# Substitutions in a minibinder against a RimI-like acetylase

The target is an enzyme from Pseudomonadota that resembles RimI, the acetylase of ribosomal protein S18. The site spans helices, strands and loops, and mixes aromatic side chains with many acidic ones.

Target sequence: MQHNSLPGHSSHELEIRRARIEDCVALRALLIDTYRGTWLPQLSVEAAEAFEREDHLGQYVNEAWEQFWIAARDQQVCGMVHWRDDFIEALHVSRTHQGMGIGSRLLELAEQQMAAASVRLFRLETDTFNTQSLAFYRKHGYQEIDRYPDTEWNSDFTTVLMHKQRH

Starting minibinder, 70 residues: RRRLTRKEELEELLAEFTEEELEEILEAYNEKFGANYGTVAEFRRALLFWYRLGFRWPFRWFFRRFREAR

Co-folded model of the target and the binder:
């Protein structure tokens, strides 16, 4: 029977729960991991050095962790979602755990919690250069409703506002 | 109302503050984030850069506390 189960709990199953203060180190590491995969390639060396020195992701975790939900597998934090009111502020899955449905599980949780609070229109922003993010949200029923282009830079950093109406 | 660029959005946020208030915010920013911006103009350029890249949520948290302290 030891071959059929782990002691106490199956640590292989995905756990989704509220963040705790002891998760903050892992949350910072998760956000840095996803930042490096998404935004870092868009930065000059000087900008990347300033960003790392100023530790904006660590400060975000320090200020907002009580509002986060996390996904954990094998007791390792592998994803997070943060929403406020009707707006999804952040949704991230570690690069080594992507493609396993974790992002969908976190998004569904956030939508269920917002709906329980009587929110019927879910909103978020992402960027045109982030085609993976755009495809992910479109797959989950989000539609682009506006863009905030910046003609000064003629760049891929156009913000896209997306929404989804709950029926 | 017309949709704003990221630059215009940040400029509207900063316009809520006097130059003296922005100097105080700059000093608090340097202390909190380990930065060394010397002028409000230098600070504005850095914020614009980060805001352009979509790192708005760290700054929304930071500036909200200054709004609430008024």
């Amino acid at each position: 029977m030891q071959h059929n189960s782990l002691p106490g709990h199956s640590s292989h199953e995905l756990e989704i729960r509220r963040a705790r203060i002891e998760d903050c180190v892992a949350l910072r590491a998760l956000l840095i991991d996803t930042y490096r995969g998404t935004w870092l390639p868009q930065l000059s060396v000087e900008a990347a050095e300033a960003f790392e020195r100023e530790d904006h992701l660590g400060q975000y975790v320090n200020e907002a962790w009580e509002q986060f939900w996390i996904a954990a597998r094998d007791q390792q934090v592998c994803g997070m979602v943060h929403w406020r009111d009707d707006f999804i502020e952040a949704l991230h899955v570690s690069r080594t755990h992507q493609g396993m449905g974790i992002g969908s599980r976190l998004l569904e949780l956030a939508e269920q919690q917002m709906a329980a609070a009587s929110v019927r229109l879910f909103r978020l922003e992402t960027d045109t250069f982030n085609t993976q993010s755009l495809a992910f949200y479109r797959k989950h029923g989000y539609q682009e409703i506006d863009r905030y282009p910046d003609t000064e830079w003629n760049s891929d950093f156009t913000t896209v506002l997306m929404h989804k109406q709950r029926h | 109302r017309r949709r704003l660029t990221r630059k215009e959005e940040l400029e509207e946020l900063l316009a809520e503050f006097t130059e003296e208030e922005l100097e105080e915010i700059l000093e608090a920013y340097n202390e909190k984030f380990g930065a060394n911006y010397g002028t409000v103009a230098e600070f504005r350029r850095a914020l614009l850069f980060w805001y352009r890249l979509g790192f708005r949520w760290p700054f929304r948290w930071f500036f909200r506390r200054f709004r609430e302290a008024r």

Structures and outcomes alike are computed, not measured, with each substitution judged by how a prediction model rates the interface. Every trial alters the working design, meaning the best binder so far.

## Trial 1: arginine 6 to valine

Valine at position 6, in the binder's first helix, scores below the starting arginine and is dropped. A long, positive side chain becomes a short, nonpolar one, but the model places neither design reliably on the target, so contacts cannot explain the difference.

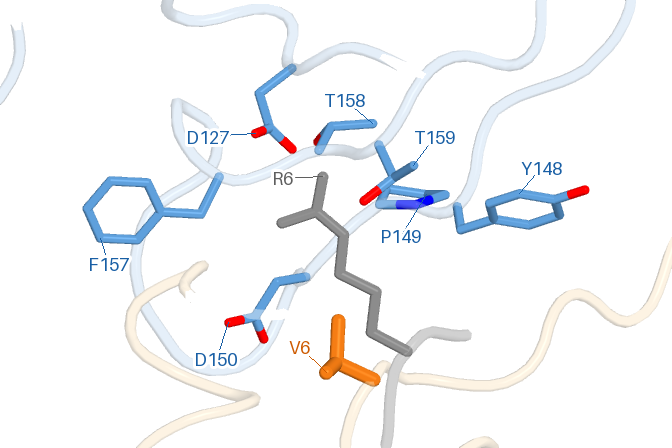
Arginine 6 to valine, with the old side chain gray, the new one orange, and target residues, including Asp127, Tyr148 and Asp150, blue. The close-ups each come from a single predicted structure, whose polar contacts are dashed; only those that persist from model to model count as bonds in the text.

## Trial 2: arginine 3 to asparagine, arginine 45 to glutamine, proline 58 to valine, tryptophan 61 to lysine

Together these substitutions come out ahead in the prediction, and all four enter the working design. The binder now adopts a definite position. In its fourth helix, Val58 rests against target Tyr60, and Lys61 forms a salt bridge with target Glu63. Binder Gln45 only grazes target Trp153, while Asn3, in the opening loop, finds no lasting partner. Removing proline may also steady the helix, but no substitution can be credited alone.

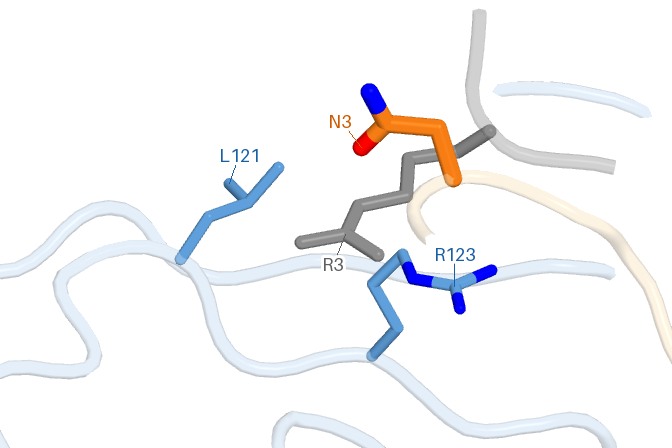
Arginine 3 to asparagine with target Leu121 and Arg123, the old binder overlaid on the new pose.

## Trial 3: leucine 53 to methionine

Methionine at position 53, in the third helix, is predicted to improve binding and is kept. Leucine touches target Trp39 and makes a backbone hydrogen bond to target Tyr35. Methionine packs against both rings and also reaches target Phe51, so its longer, flexible chain probably fits this aromatic cluster better. Elsewhere, binder Arg6 gains a salt bridge with target Glu89.

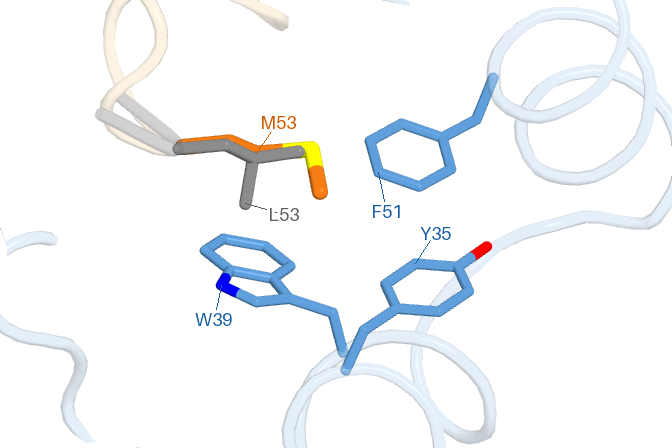
Leucine 53 to methionine beside target Tyr35, Trp39 and Phe51.

## Trial 4: alanine 46 to leucine

With leucine at position 46, the binder falls far behind in the prediction, so alanine stays. From the third helix, alanine sits against target Trp153, whereas leucine merely brushes target Glu54. Binder Arg6 also loses its hold on target Phe87 and Glu89. There may be room here only for a small side chain.

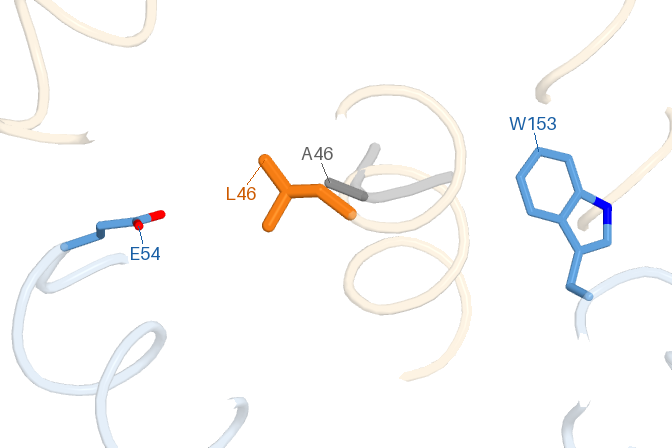
Alanine 46 to leucine with target Glu54 and Trp153.

## Trial 5: tryptophan 50 to serine

Serine at position 50 makes the design much less likely to bind, by the model, and is rejected. The tryptophan, on the third helix, lies against target Ala50, Phe51, His56 and Trp153 and hydrogen-bonds to target Glu54 and His56. With serine, the binder has no reliable placement. This suggests that the large ring system is an anchor, which a small hydroxyl group cannot replace.

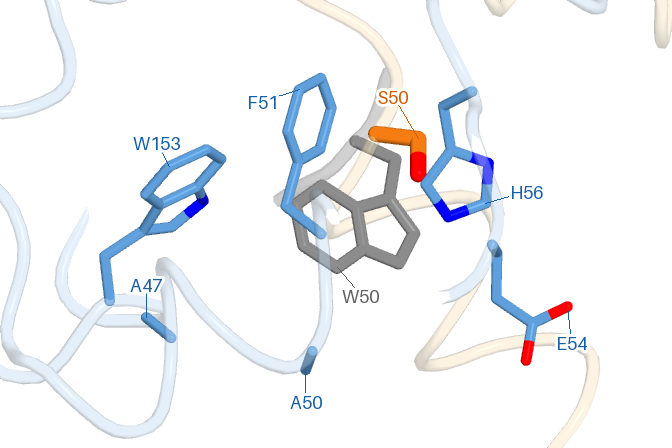
Tryptophan 50 to serine among target Ala50, Phe51, Glu54, His56 and Trp153.

## Trial 6: arginine 6 to alanine

Alanine at position 6 scores far below the working design and is discarded. Arginine lies along target Phe87 and Glu125, and engages target Glu89 through both a salt bridge and a hydrogen bond to its backbone. Alanine keeps no stable contact, and binder Tyr37 and Ala46 come away from target Trp153. The arginine appears to fasten the first helix to the target's acidic strands.

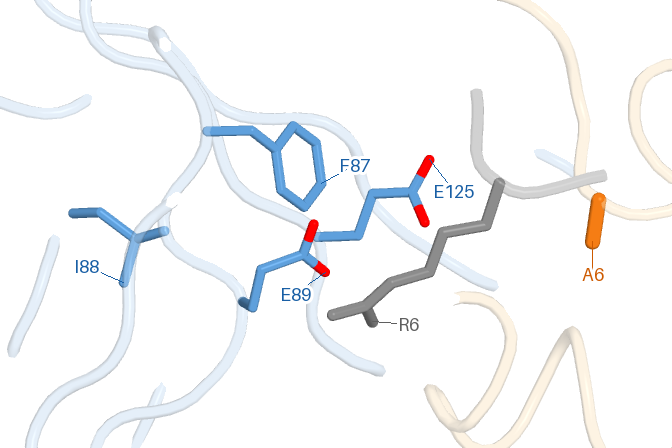
Arginine 6 to alanine with target Phe87, Glu89 and Glu125.

## Trial 7: arginine 6 to lysine

Lysine at the same position is predicted to impair binding, so arginine remains. Lysine preserves the packing against target Phe87 and Glu125, but loses the salt bridge and hydrogen bond to target Glu89. Positive charge alone seems insufficient: arginine's broad guanidinium group probably offers a reach and geometry that lysine's amine lacks.

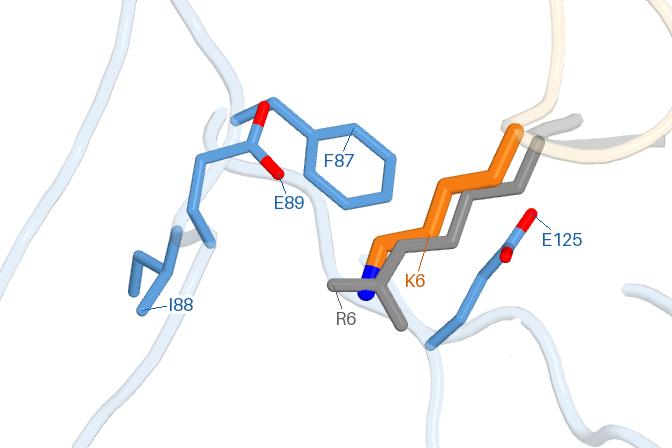
Arginine 6 to lysine with target Phe87, Glu89 and Glu125.

## Trial 8: leucine 4 to methionine, glutamine 45 to methionine, leucine 48 to phenylalanine, arginine 52 to leucine

This set comes out far behind in the prediction, and none of it is kept. Binder Arg52, in the third helix, forms salt bridges with target Asp127 and Asp150 and a hydrogen bond to target Thr159, all of which leucine gives up. The binder also shifts. The new methionines make little or no contact, and Phe48 meets target Glu152 as its predecessor does. Losing Arg52 is thus the likeliest cause, though it is not tested alone.

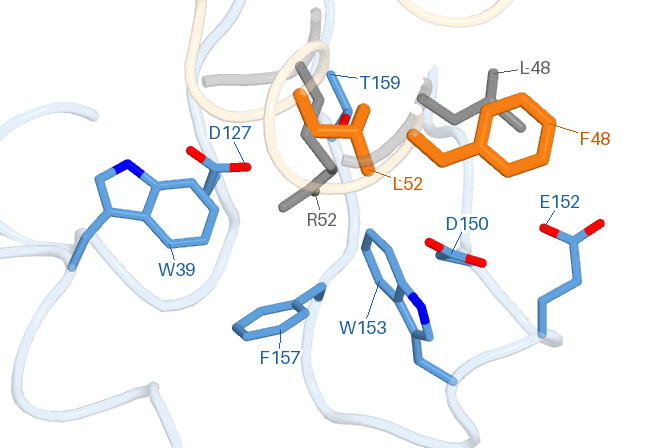
Arginine 52 to leucine and leucine 48 to phenylalanine with target Asp127, Asp150, Glu152 and Thr159.

## Trial 9: phenylalanine 33 to asparagine

Asparagine at position 33, in the second helix, scores below phenylalanine and is set aside. The ring rests on target Glu54 and Gln59. Asparagine still touches the former and hydrogen-bonds to the latter, but binder Phe49 loses target Ala47 and Glu152. A new hydrogen bond, which must compete with water, apparently does not repay the lost packing.

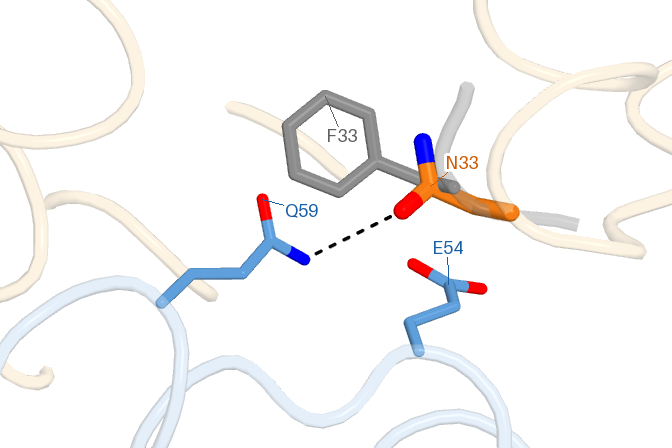
Phenylalanine 33 to asparagine beside target Glu54 and Gln59.

## Trial 10: phenylalanine 59 to glycine

By the model, the design is less likely to bind with glycine at position 59, and phenylalanine stays. The ring packs against target His56, while glycine has no side chain to offer and may also loosen the fourth helix. Binder Arg6 loses target Phe87 and Glu89 too, so the effect may extend beyond one position.

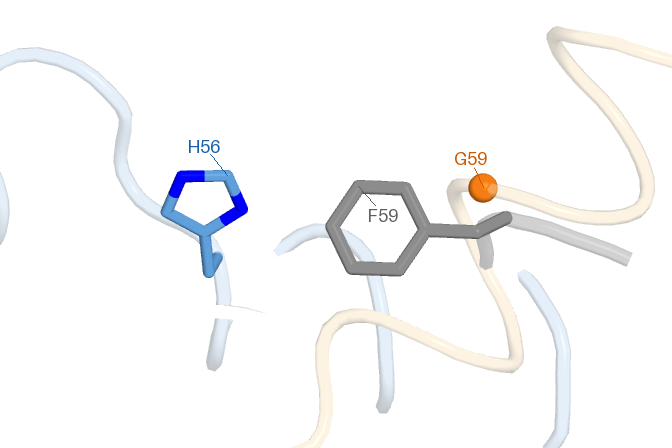
Phenylalanine 59 to glycine with target His56.

## Trial 11: tyrosine 29 to isoleucine, glycine 34 to lysine, tryptophan 50 to valine, valine 58 to arginine

The combination is predicted to impair binding severely and is rejected. In the working design, Tyr29 and Trp50 hydrogen-bond to target Glu54, the Gly34 backbone bonds to target Arg53, and Val58 touches target Gln59 and Tyr60. The variant cannot be positioned with confidence. Removing Trp50 could be enough, judging by trial 5, but the other substitutions may contribute.

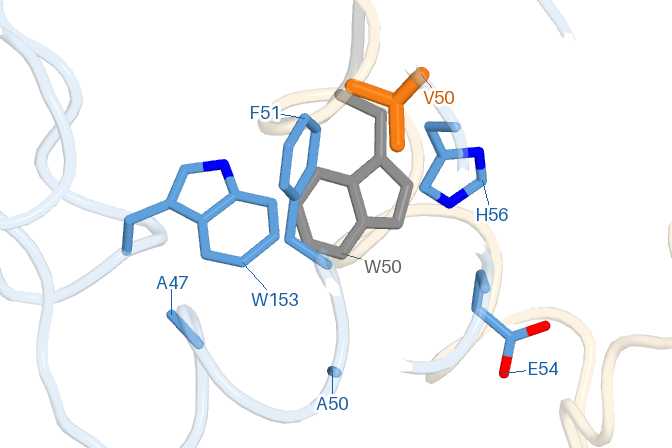
Tryptophan 50 to valine among target Phe51, Glu54, His56 and Trp153.

## Trial 12: phenylalanine 33 to tyrosine

Tyrosine at position 33 comes out behind in the prediction, leaving the working design unchanged. Both rings lie against target Glu54 and Gln59, so the local contacts do not explain the result. The added hydroxyl may nudge the binder, since its neighbouring Gly34 loses the hydrogen bond to target Arg53.

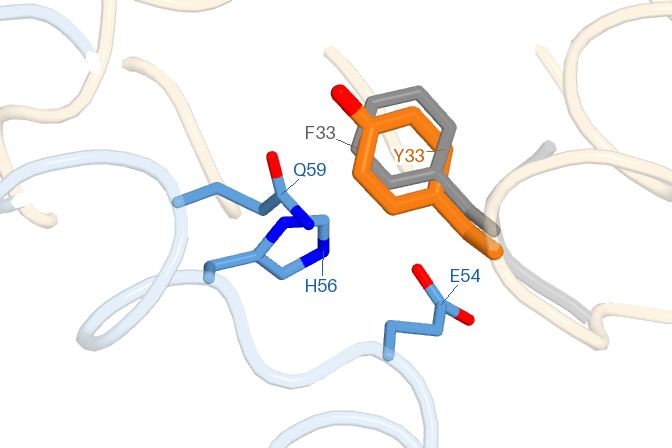
Phenylalanine 33 to tyrosine with target Glu54, His56 and Gln59.

## Trial 13: asparagine 3 to arginine, asparagine 36 to arginine, glutamine 45 to arginine, tryptophan 50 to phenylalanine

This variant scores below the working design and is dropped. Binder Phe50 still meets target Phe51 and His56 but, lacking a ring nitrogen, cannot make tryptophan's side-chain hydrogen bonds. Binder Arg3 gains a salt bridge with target Asp86 while approaching the like charge of target Arg123. Binder Arg45 leans on target Trp153, and binder Arg36 has no consistent partner. The smaller ring and the repulsion are both plausible costs, which this trial cannot separate.

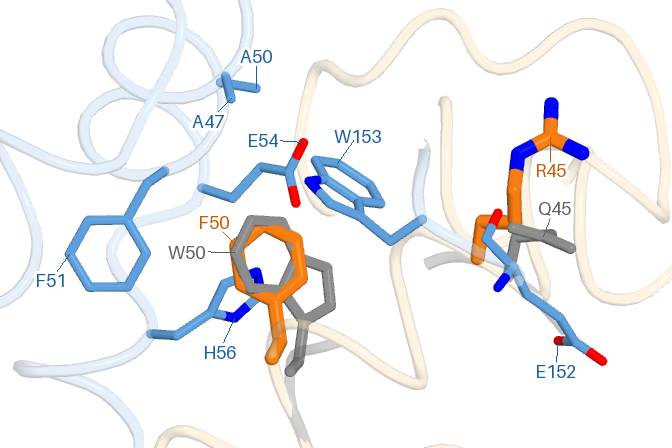
Tryptophan 50 to phenylalanine and glutamine 45 to arginine with target Phe51, Glu54, His56 and Trp153.

## Trial 14: arginine 6 to leucine, phenylalanine 49 to alanine, arginine 56 to valine, phenylalanine 59 to leucine

These substitutions are together predicted to impair binding and are not carried forward. Replacing the arginines removes their salt bridges with target Glu89. Binder Phe49 spreads across target Leu43, Ala47, Glu152, Trp153 and Phe157, of which alanine retains only Trp153, and binder Leu59 loses target His56. New salt bridges to target Arg84 and Glu63 apparently fail to compensate, though no one loss can be singled out.

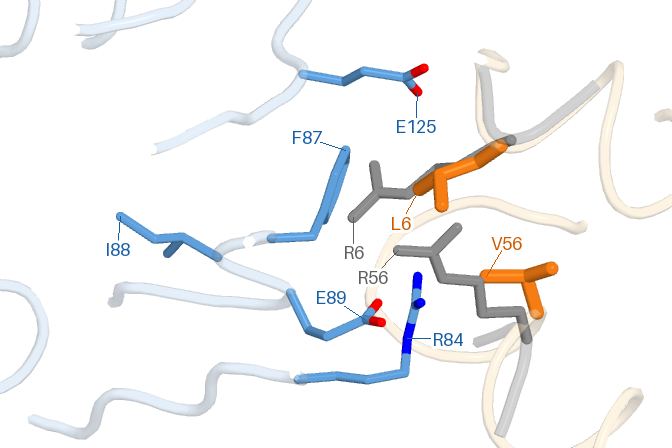
Arginine 6 to leucine and arginine 56 to valine with target Phe87, Glu89 and Glu125.

## Trial 15: phenylalanine 55 to glutamate

Glutamate at position 55 leaves the design less likely to bind, by the model, so phenylalanine is retained. From the fourth helix, the ring nestles among target Phe51, His56, Leu57 and Tyr60. Glutamate reaches only the first two, and its charge is probably ill suited to this largely nonpolar patch.

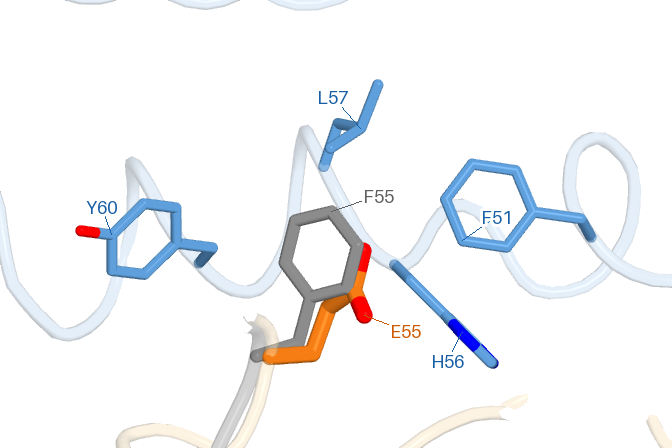
Phenylalanine 55 to glutamate among target Phe51, His56, Leu57 and Tyr60.

## Trial 16: tryptophan 57 to alanine

Alanine at position 57, in the fourth helix, scores far above tryptophan and joins the working design. Tryptophan contacts target Tyr60, His82, Arg84 and Glu89, while alanine touches only Tyr60, so local packing does not explain the gain. Removing bulk may let the binder settle differently: its Asn3 gains a backbone hydrogen bond to target Arg123 and its Phe33 reaches target His56, although its Arg6 leaves target Phe87.

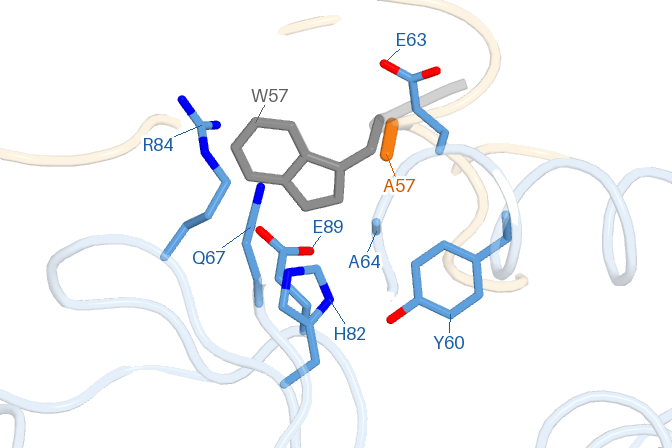
Tryptophan 57 to alanine with target Tyr60, His82, Arg84 and Glu89.

## Trial 17: asparagine 3 to arginine, phenylalanine 33 to tyrosine, tryptophan 50 to phenylalanine, methionine 53 to arginine

The prediction puts this group far behind the working design, and it is discarded. The model no longer finds a dependable arrangement for the complex. The first three substitutions all appear in earlier losing variants, and the fourth puts a charge where methionine fits against target Tyr35, Trp39 and Phe51. Their costs may add up, but the individual shares are unknown.

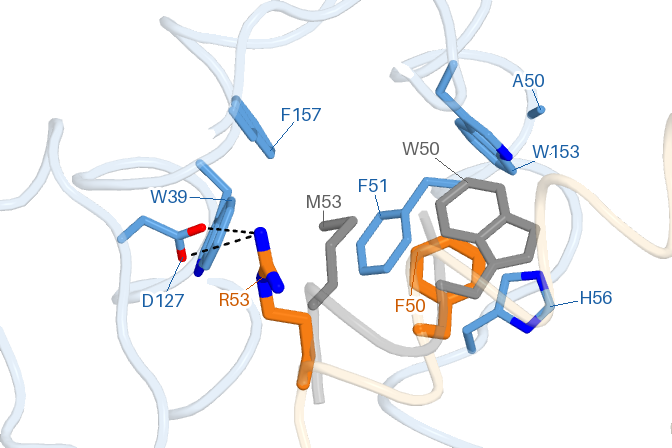
Tryptophan 50 to phenylalanine and methionine 53 to arginine with target Trp39, Phe51, His56 and Trp153.

## What the target wants from a binder

The best design overall comes from trial 16. It scores far above the start and has a confidently predicted interface, carrying forward Asn3, Gln45, Met53, Ala57, Val58 and Lys61.

Final sequence: RRNLTRKEELEELLAEFTEEELEEILEAYNEKFGANYGTVAEFRQALLFWYRMGFRAVFRKFFRRFREAR

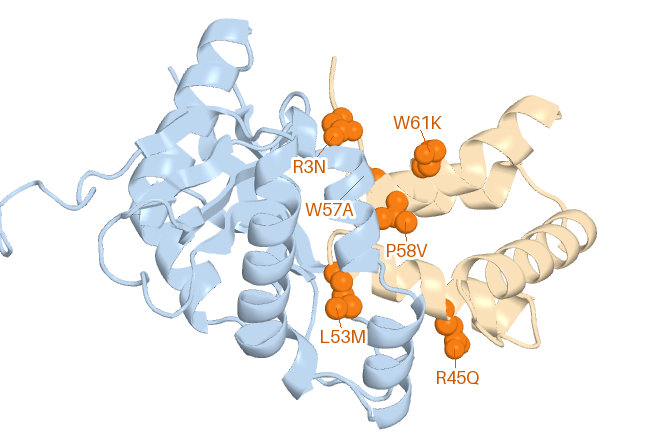
The final complex, with the target pale blue, the binder pale orange, and side chains that differ from the start as orange spheres.

The predictions favor an aromatic and nonpolar core facing the target's helices. On the binder, this means tryptophan at 50 for packing and hydrogen bonding around target Phe51, Glu54 and His56, methionine at 53 for the cluster around target Trp39, and phenylalanine at 33, 55 and 59. Binder Tyr29 and Phe49 extend this surface, though they are changed only in combinations.

Around the core, the predictions favor positive side chains that reach acidic partners. Binder Arg6 has the most direct support, and in the final design it pairs with target Glu125 and bonds to the backbone of target Glu89. Grouped trials are also consistent with a preference for binder Arg52 at target Asp127 and Asp150, binder Arg56 at target Glu89, and binder Lys61 at target Glu63.

The model disfavors shrinking the core's rings, putting charge into its nonpolar patches, and replacing the paired arginines. It also disfavors bulk in certain places: alanine does far better than leucine at binder position 46, and far better than tryptophan at 57, even though that tryptophan touches more of the target.